Designing an antibody Fv against a bacterial peroxiredoxin

The site on this bacterial thioredoxin-dependent peroxiredoxin posed a problem of mixed chemistry. A few nonpolar side chains lay among acids, amides and exposed loop backbone, so a binder had to cover the greasy patches while replacing the hydrogen bonds that polar groups lost with their water.

Target sequence: MLAVGTQAPDFSVKDHNGNTVNLKDFQGKKVVMWFYPKADTPGCTIEGKGFRDDYEKFVQGNTAVLGVSVDGVEANNAFAQKFSFPYPLLCDESKEISLAYHAVKSKDDGYASRITYVIDEQGKIKEAIESVDTGSHSSDLCSRL

Starting Fv: VH: QVQLQESGPGLVKPSETLSLTCTVSGFTPYYYLDHWVRQAPGKGLEWLGVIFSSGKTYYNTPFTSRLTISVDTSKNQFSLKLSSVTAADTAVYYCARETIVDAIHWGQGTLVTVSS VL: EIVLTQSPDFQSVTPKEKVTITCRASQSINNQLHWYQQKPDQSPKLLIKHAKYLESGIPSRFSGSGSGTDFTLTINSLEAEDAATYYCQQTYQFPWTFGQGTKLEIK

Backbone model:
């Protein structure tokens, strides 16, 4: 996990709609980056729905939510459409983001770990969460943002 | 690129309902916030309210009894209804949309005159 | 309701000079203060978001600073096309509010 207080690694990547999303797009906001192993699997679906259902609270708290997996645009688009996710799913096929954020140990890892970072308004790691309870994760984050 | 256009009657009689529609061109696949802002002639900007893509609304305090903002996601439109208008409601009305990935986009504005 | 008070209300300025516009909030709004430019008969245009982050496509002569209650918009070397009215806006809490505006004219 990246250390709290360090600068969050920069990125520029396609999301599930094919749009380029840059970390710099969120300057002045908090950012929740939740990494998930694979689109449209039970744990990922529960976690994603939690963020969807609480999304207005994040918006009102000046907080962006970004999902991240090694899936491509097509798989992540199908995932977002199926469950009506209102936030970007970053398609980290190259695993550059997952490597930089320590969600994989190497490019040989098939899937990102289920971890979450909260990035503060200045782009620094505020929280690094390795143990995620998929059923309560979003509501726990909302309570302390 | 996303574009917004206000439409509706430019002249409204006192005591009637002012009704405007904002049509958004271009696909918005993200959670969005849709705003109405007005500007009386020679005056500053006045925020009227917002509707979230979920349908949740927040209105500026003076307008809570007269203002209804709604969204029609199937038509990519959102609307404003302001009841019981007076001459004080004469203004240029702007619609605007913002998302998590896009900066706020504004319509060109439409003048609505309240007069007999 | 959070009141935003801008200063000055009006300023007549020579090109290439530095211009400073201030916005004071009636309570802390952290960094959730934004600056807009509006030219006659045009829609508002976002210049700076979250006190200091320049919007894409906005010239680097514009800058913002401040946090909490006191905020500043600076135009380092005024251009003729910068003649406009400038508004600050807070998005910290509903209802969202604008400052009263600062009109800049070119001498």
């Amino acid at each position: 996990m990246l250390a709290v207080g360090t600068q969050a690694p920069d990125f520029s990547v396609k999301d599930h709609n094919g749009n380029t999303v840059n970390l710099k797009d969120f300057q002045g906001k908090k950012v929740v980056m939740w990494f998930y192993p694979k689109a449209d699997t039970p744990g990922c679906t529960i976690e994603g729905k939690g963020f969807r259902d609480d999304y207005e609270k994040f918006v009102q708290g000046n907080t962006a939510v970004l999902g991240v997996s090694v899936d491509g645009v097509e798989a992540n688009n199908a995932f977002a459409q199926k469950f009506s996710f209102p936030y970007p799913l970053l398609c980290d096929e190259s695993k550059e983001i997952s490597l930089a954020y320590h969600a994989v140990k190497s490019k040989d890892d098939g899937y990102a770990s289920r971890i979450t970072y909260v990035i503060d308004e200045q782009g620094k790691i505020k929280e690094a969460i390795e143990s995620v309870d998929t059923g309560s994760h979003s509501s726990d984050l909302c309570s302390r943002l | 690129q996303v574009q917004l256009q206000e439409s509706g009657p430019g002249l409204v009689k006192p005591s009637e309902t002012l009704s405007l529609t904002c049509t958004v061109s271009g696909f918005t696949p993200y959670y969005y916030l849709d705003h109405w802002v007005r500007q009386a002639p020679g005056k500053g900007l006045e925020w009227l309210g917002v509707i979230f893509s979920s349908g949740k609304t927040y209105y500026n305090t003076p307008f809570t009894s007269r203002l209804t903002i709604s969204v029609d996601t199937s038509k990519n439109q959102f609307s404003l209804k302001l009841s019981s208008v007076t001459a004080a409601d004469t203004a240029v009305y702007y619609c605007a949309r913002e998302t998590i990935v896009d900066a706020i986009h504004w319509g060109q504005g439409t003048l609505v005159t309240v007069s007999s | 309701e959070i009141v935003l008070t801008q200063s000055p209300d009006f300023q007549s300025v020579t090109p290439k000079e530095k211009v400073t516009i201030t916005c004071r909030a009636s309570q802390s709004i952290n960094n959730q203060l934004h600056w807009y430019q509006q030219k006659p008969d045009q829609s508002p245009k976002l210049l700076i978001k979250h006190a200091k982050y320049l919007e894409s496509g906005i010239p680097s002569r514009f800058s913002g600073s401040g946090s909490g209650t006191d905020f500043t918009l600076t135009i380092n070397s005024l251009e003729a096309e910068d003649a406009a009215t400038y508004y600050c806006q807070q998005t910290y809490q509903f209802p969202w509010t604008f400052g009263q505006g600062t009109k800049l004219e070119i001498k």

All structures and outcomes here were computed, and none was confirmed by experiment. Numbering is sequential along each chain, and binder residues carry the label VH or VL.

1. Combining VH Y31->L, VH I100->L and VL Y53->G was predicted to be a large setback. Originally, VH Y31 lay against target Y55, V59 and P86, VH I100 against target F26, A64 and P88, and VL Y53 over target Q27 and G28. The variant could not be placed reliably, so blame could not be divided among the three patches.

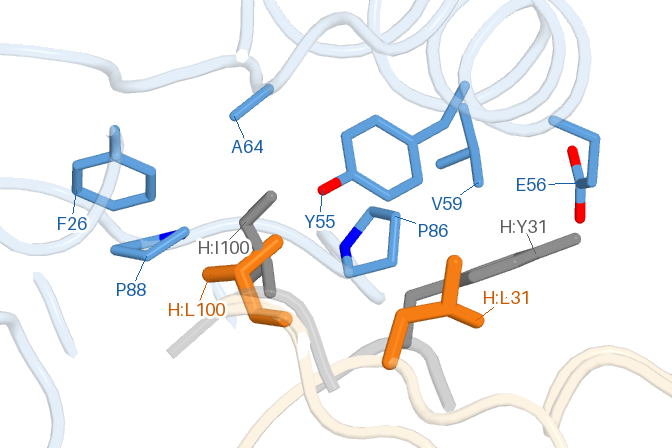
VH Y31->L and VH I100->L are shown near target F26, Y55, V59 and P88, with old side chains gray, new ones orange and target residues blue. Throughout, dashed lines are the polar contacts of just the one model drawn; the text follows the consensus of the predictions, so the two can differ.

2. With the start as the baseline, VH Y30->F plus VH V101->T raised predicted affinity. Without its hydroxyl, VH F30 lost hydrogen bonds to target D15 and N19 but rested on D15, H16, N17 and P88. VH V101 had only grazed target P88, whereas threonine met target D25 and F26, a half-polar patch that plausibly suited it. Although VH Y31 lost contacts, both mutations were kept.

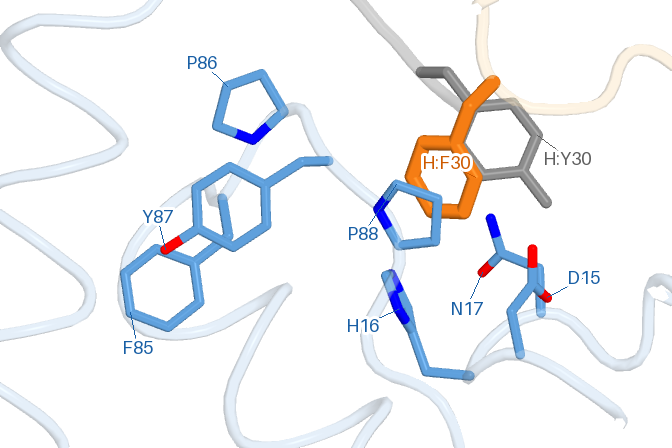
VH Y30->F is shown beside target D15, H16, N17 and P88.

3. The variant with VH F27->P and VL Y53->Q showed far poorer predicted binding. The mutations removed rings that had touched target N19 and target Q27 and G28, respectively. Proline may also have distorted CDR-H1, but no dependable complex emerged to confirm this.

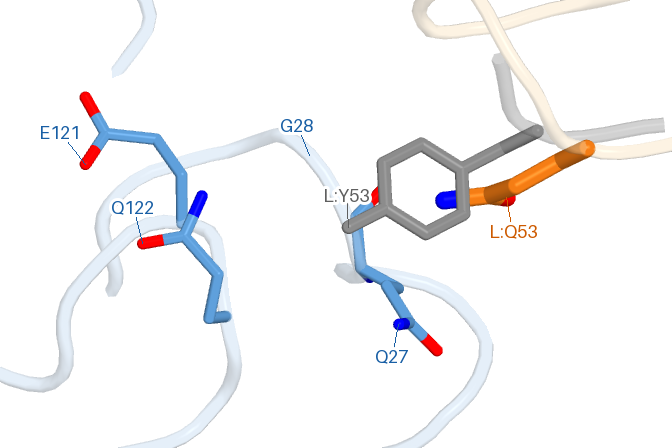
VL Y53->Q is shown near target Q27, G28 and E121.

4. VH K56->T with VL Q32->R was expected to lower affinity sharply. VH K56 had leaned on target E56, and VL Q32 on target N62. The variant's docking was uncertain, so contacts did not explain the loss, and the baseline stood.

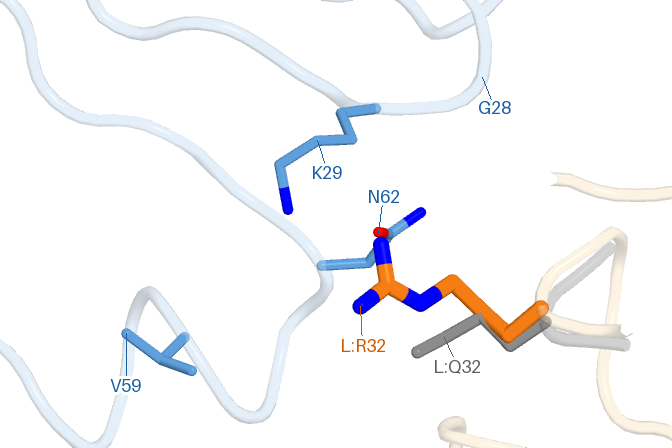
VL Q32->R is overlaid on the earlier pose near target K29 and N62.

5. Pairing VL Y53->Q with VL F94->H was likely, by prediction, a major setback. The tyrosine had covered target Q27 and G28, and the phenylalanine target Q60. More polar replacements may have weakened this packing, though the new arrangement remained unresolved.

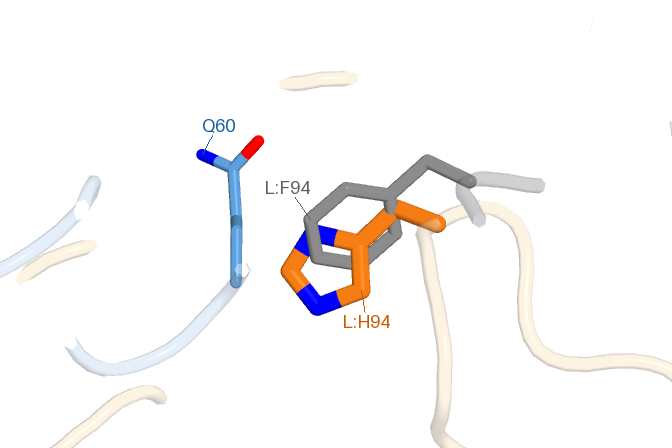
VL F94->H is overlaid on the earlier pose beside target Q60.

6. Against the step 2 baseline, VH F30->Y, VL Q32->R and VL Y92->K raised modelled affinity. The restored hydroxyl again bonded to target D15 and N19, and neighbouring VH Y31 recovered target Y55, V59 and its backbone bond to P86. VL R32 touched target N62 as glutamine had, while VL K92 gave up a marginal contact with target Q60. A better-seated CDR-H1 was one possible explanation, but no mutation was isolated. All three were carried forward.

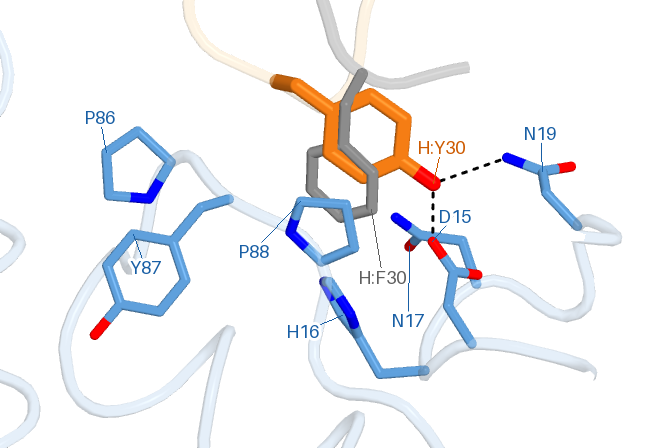
VH F30->Y is shown among target D15, N19, Y87 and P88.

7. The variant carrying VH Y31->T, VH D102->I and VL N31->D showed much poorer computed binding. It removed the ring beside target Y55 and V59, the acid paired with target K29, and the amide bonded to the backbone of target G28. Any of these losses could have mattered, and no trustworthy structure distinguished them.

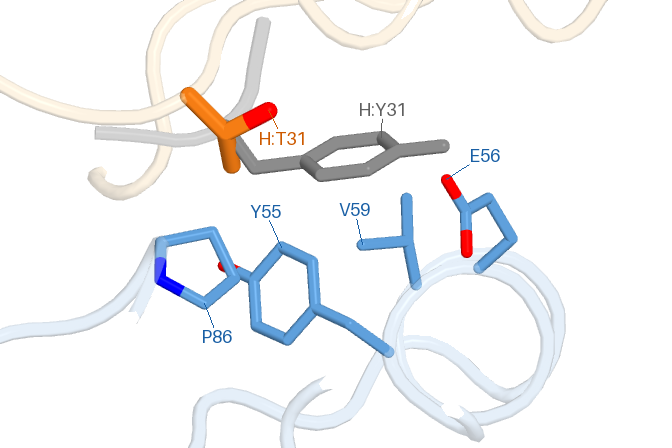
VH Y31->T is shown near target Y55, V59 and P86.

8. VH Y31->L with VL Y53->A was expected to lower affinity. Leucine kept target Y55 and the backbone bond to target P86, which needs no particular side chain, but lost packing against V59 and P86. Alanine no longer reached target Q27 and G28. Both smaller residues apparently left surface uncovered, and neither was retained.

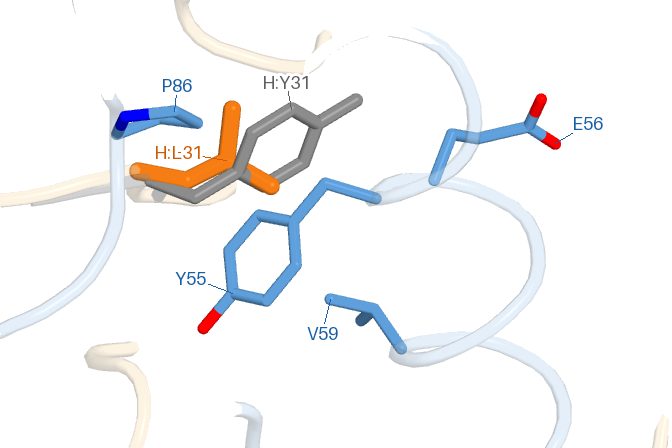
VH Y31->L is shown beside target Y55, E56, V59 and P86.

9. VH S54->D together with VL N31->R was predicted to be a severe setback. Serine had merely brushed target E56, whereas aspartate put a second negative charge beside it. Arginine lost the asparagine's hydrogen bond to the backbone of target G28 and found no lasting partner. Repulsion and the missing bond could both have contributed.

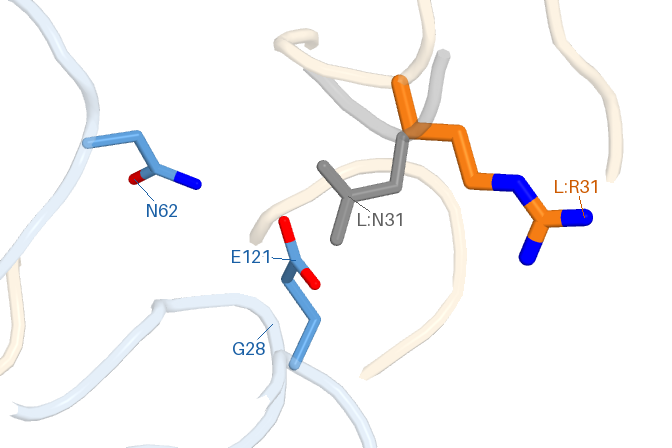
VL N31->R is shown near target G28, N62 and E121.

10. Relative to the step 6 baseline, VH L33->V plus VL Y53->N greatly lowered predicted affinity. The shorter valine hardly reached target V59, with which VH Y31 also lost touch. VL N53 exchanged ring packing for a hydrogen bond to the backbone of target Q27, which seemingly did not repay the combined losses.

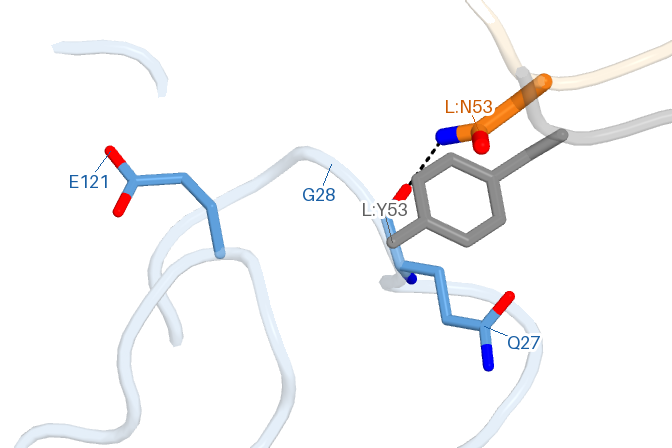
VL Y53->N is shown beside target Q27, G28 and E121.

11. The variant with VH K56->T and VH D102->S showed better predicted binding and became the baseline. Salt bridges to target E56 and K29, respectively, gave way to hydrogen bonds. VH Y31 gained target E56, VH F52 gained target V59, and VL H50 bonded to target N62. Small hydroxyl residues may have allowed a closer fit at a lower cost in shed water. VH T56 and VL R32, unfavorable together in step 4, now coexisted, suggesting that their surroundings mattered.

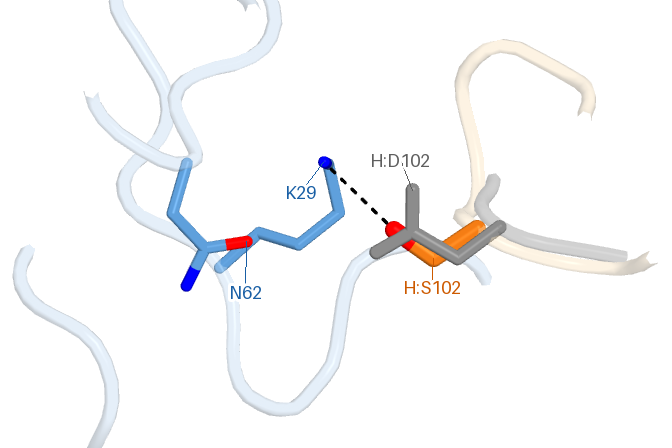
VH D102->S is shown near target K29 and N62.

12. VH P29->K with VL E55->I was expected to leave affinity about intact. Lysine rested on target N17 just as proline had, and VL position 55 held no stable contact in either form. A new bond from VL K49 to the backbone of target D25 brought no evident gain, and the baseline stayed.

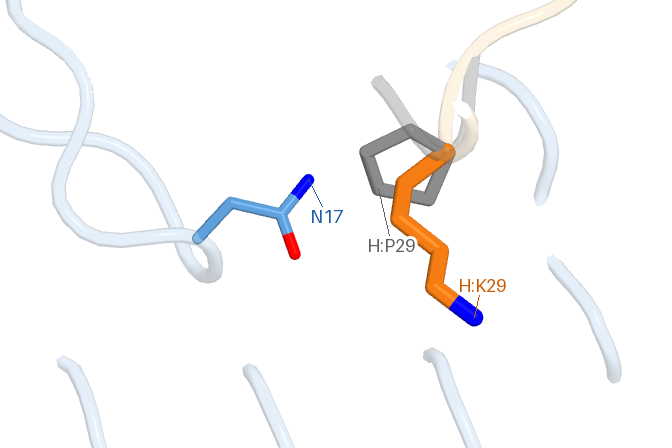
VH P29->K is shown beside target N17.

13. VH I104->V plus VL E55->M was computed to be a wash. Neither position engaged the target consistently before or after, which probably explained the indifference. Neither mutation was kept.

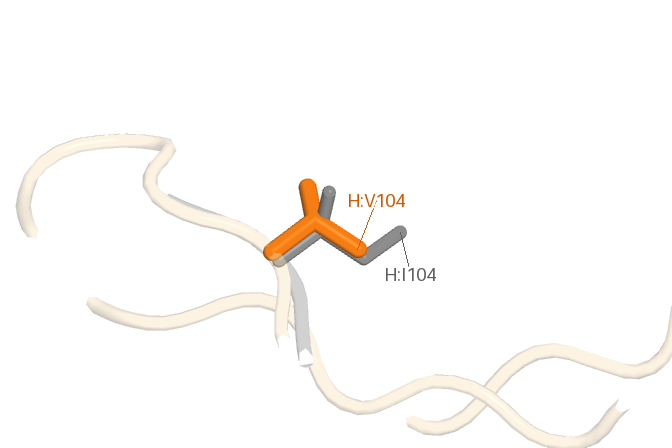
VH I104->V is shown with no target residue near enough to draw.

14. With step 11 as the baseline, VH Y31->K, VH I100->F and VH S102->D lowered modelled affinity steeply. Lysine kept target Y55 and P86 but lost E56 and V59. Phenylalanine added target Y55, A64 and L66 to the isoleucine's contacts, and aspartate restored the salt bridge to target K29. Meanwhile VH Y30 lost its bond to target N19, and VH F52 left target Q60. The extra contacts may have come at the price of overall fit.

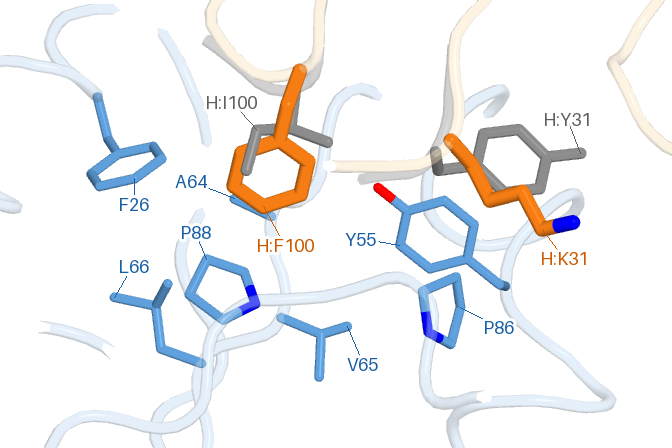
VH I100->F and VH Y31->K are shown among target F26, Y55, A64, L66 and P86.

The best design came from step 11 and was predicted to bind far better than the start. It carried VH K56->T, VH V101->T, VH D102->S, VL Q32->R and VL Y92->K.

Final Fv: VH: QVQLQESGPGLVKPSETLSLTCTVSGFTPYYYLDHWVRQAPGKGLEWLGVIFSSGTTYYNTPFTSRLTISVDTSKNQFSLKLSSVTAADTAVYYCARETITSAIHWGQGTLVTVSS VL: EIVLTQSPDFQSVTPKEKVTITCRASQSINNRLHWYQQKPDQSPKLLIKHAKYLESGIPSRFSGSGSGTDFTLTINSLEAEDAATYYCQQTKQFPWTFGQGTKLEIK

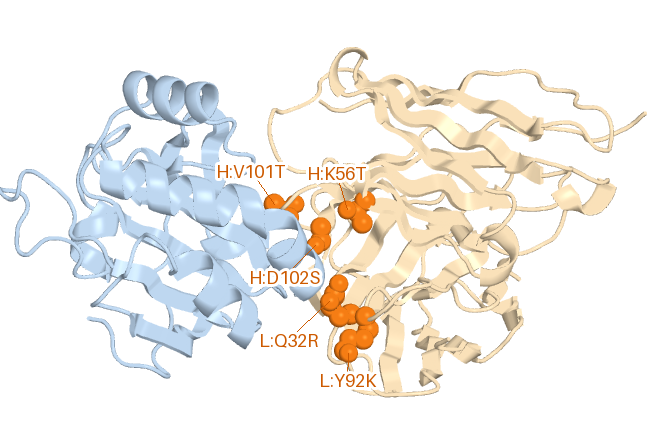
The final complex is shown with the target pale blue, the binder pale orange and side chains differing from the start as orange spheres.

Because mutations always came in groups, preferences at single positions remained inferences. The predictions favored tyrosines at VH 30, bonding to target D15 and N19, at VH 31, covering target Y55, V59 and P86, and at VL 53, lying over target Q27 and G28. They favored aliphatic packing from VH L33 on target V59 and from VH I100 on target F26 and P88.

Around these, the preferred residues were small and polar: VH S54 and T56 at target E56, VH T101 at target D25 and F26, VH S102 at target K29, and VL N31 at the backbone of target G28. The predictions argued against removing the rings at VH 31 or VL 53, shortening VH L33, enlarging VH I100, charging VL 31, or placing an acid beside target E56.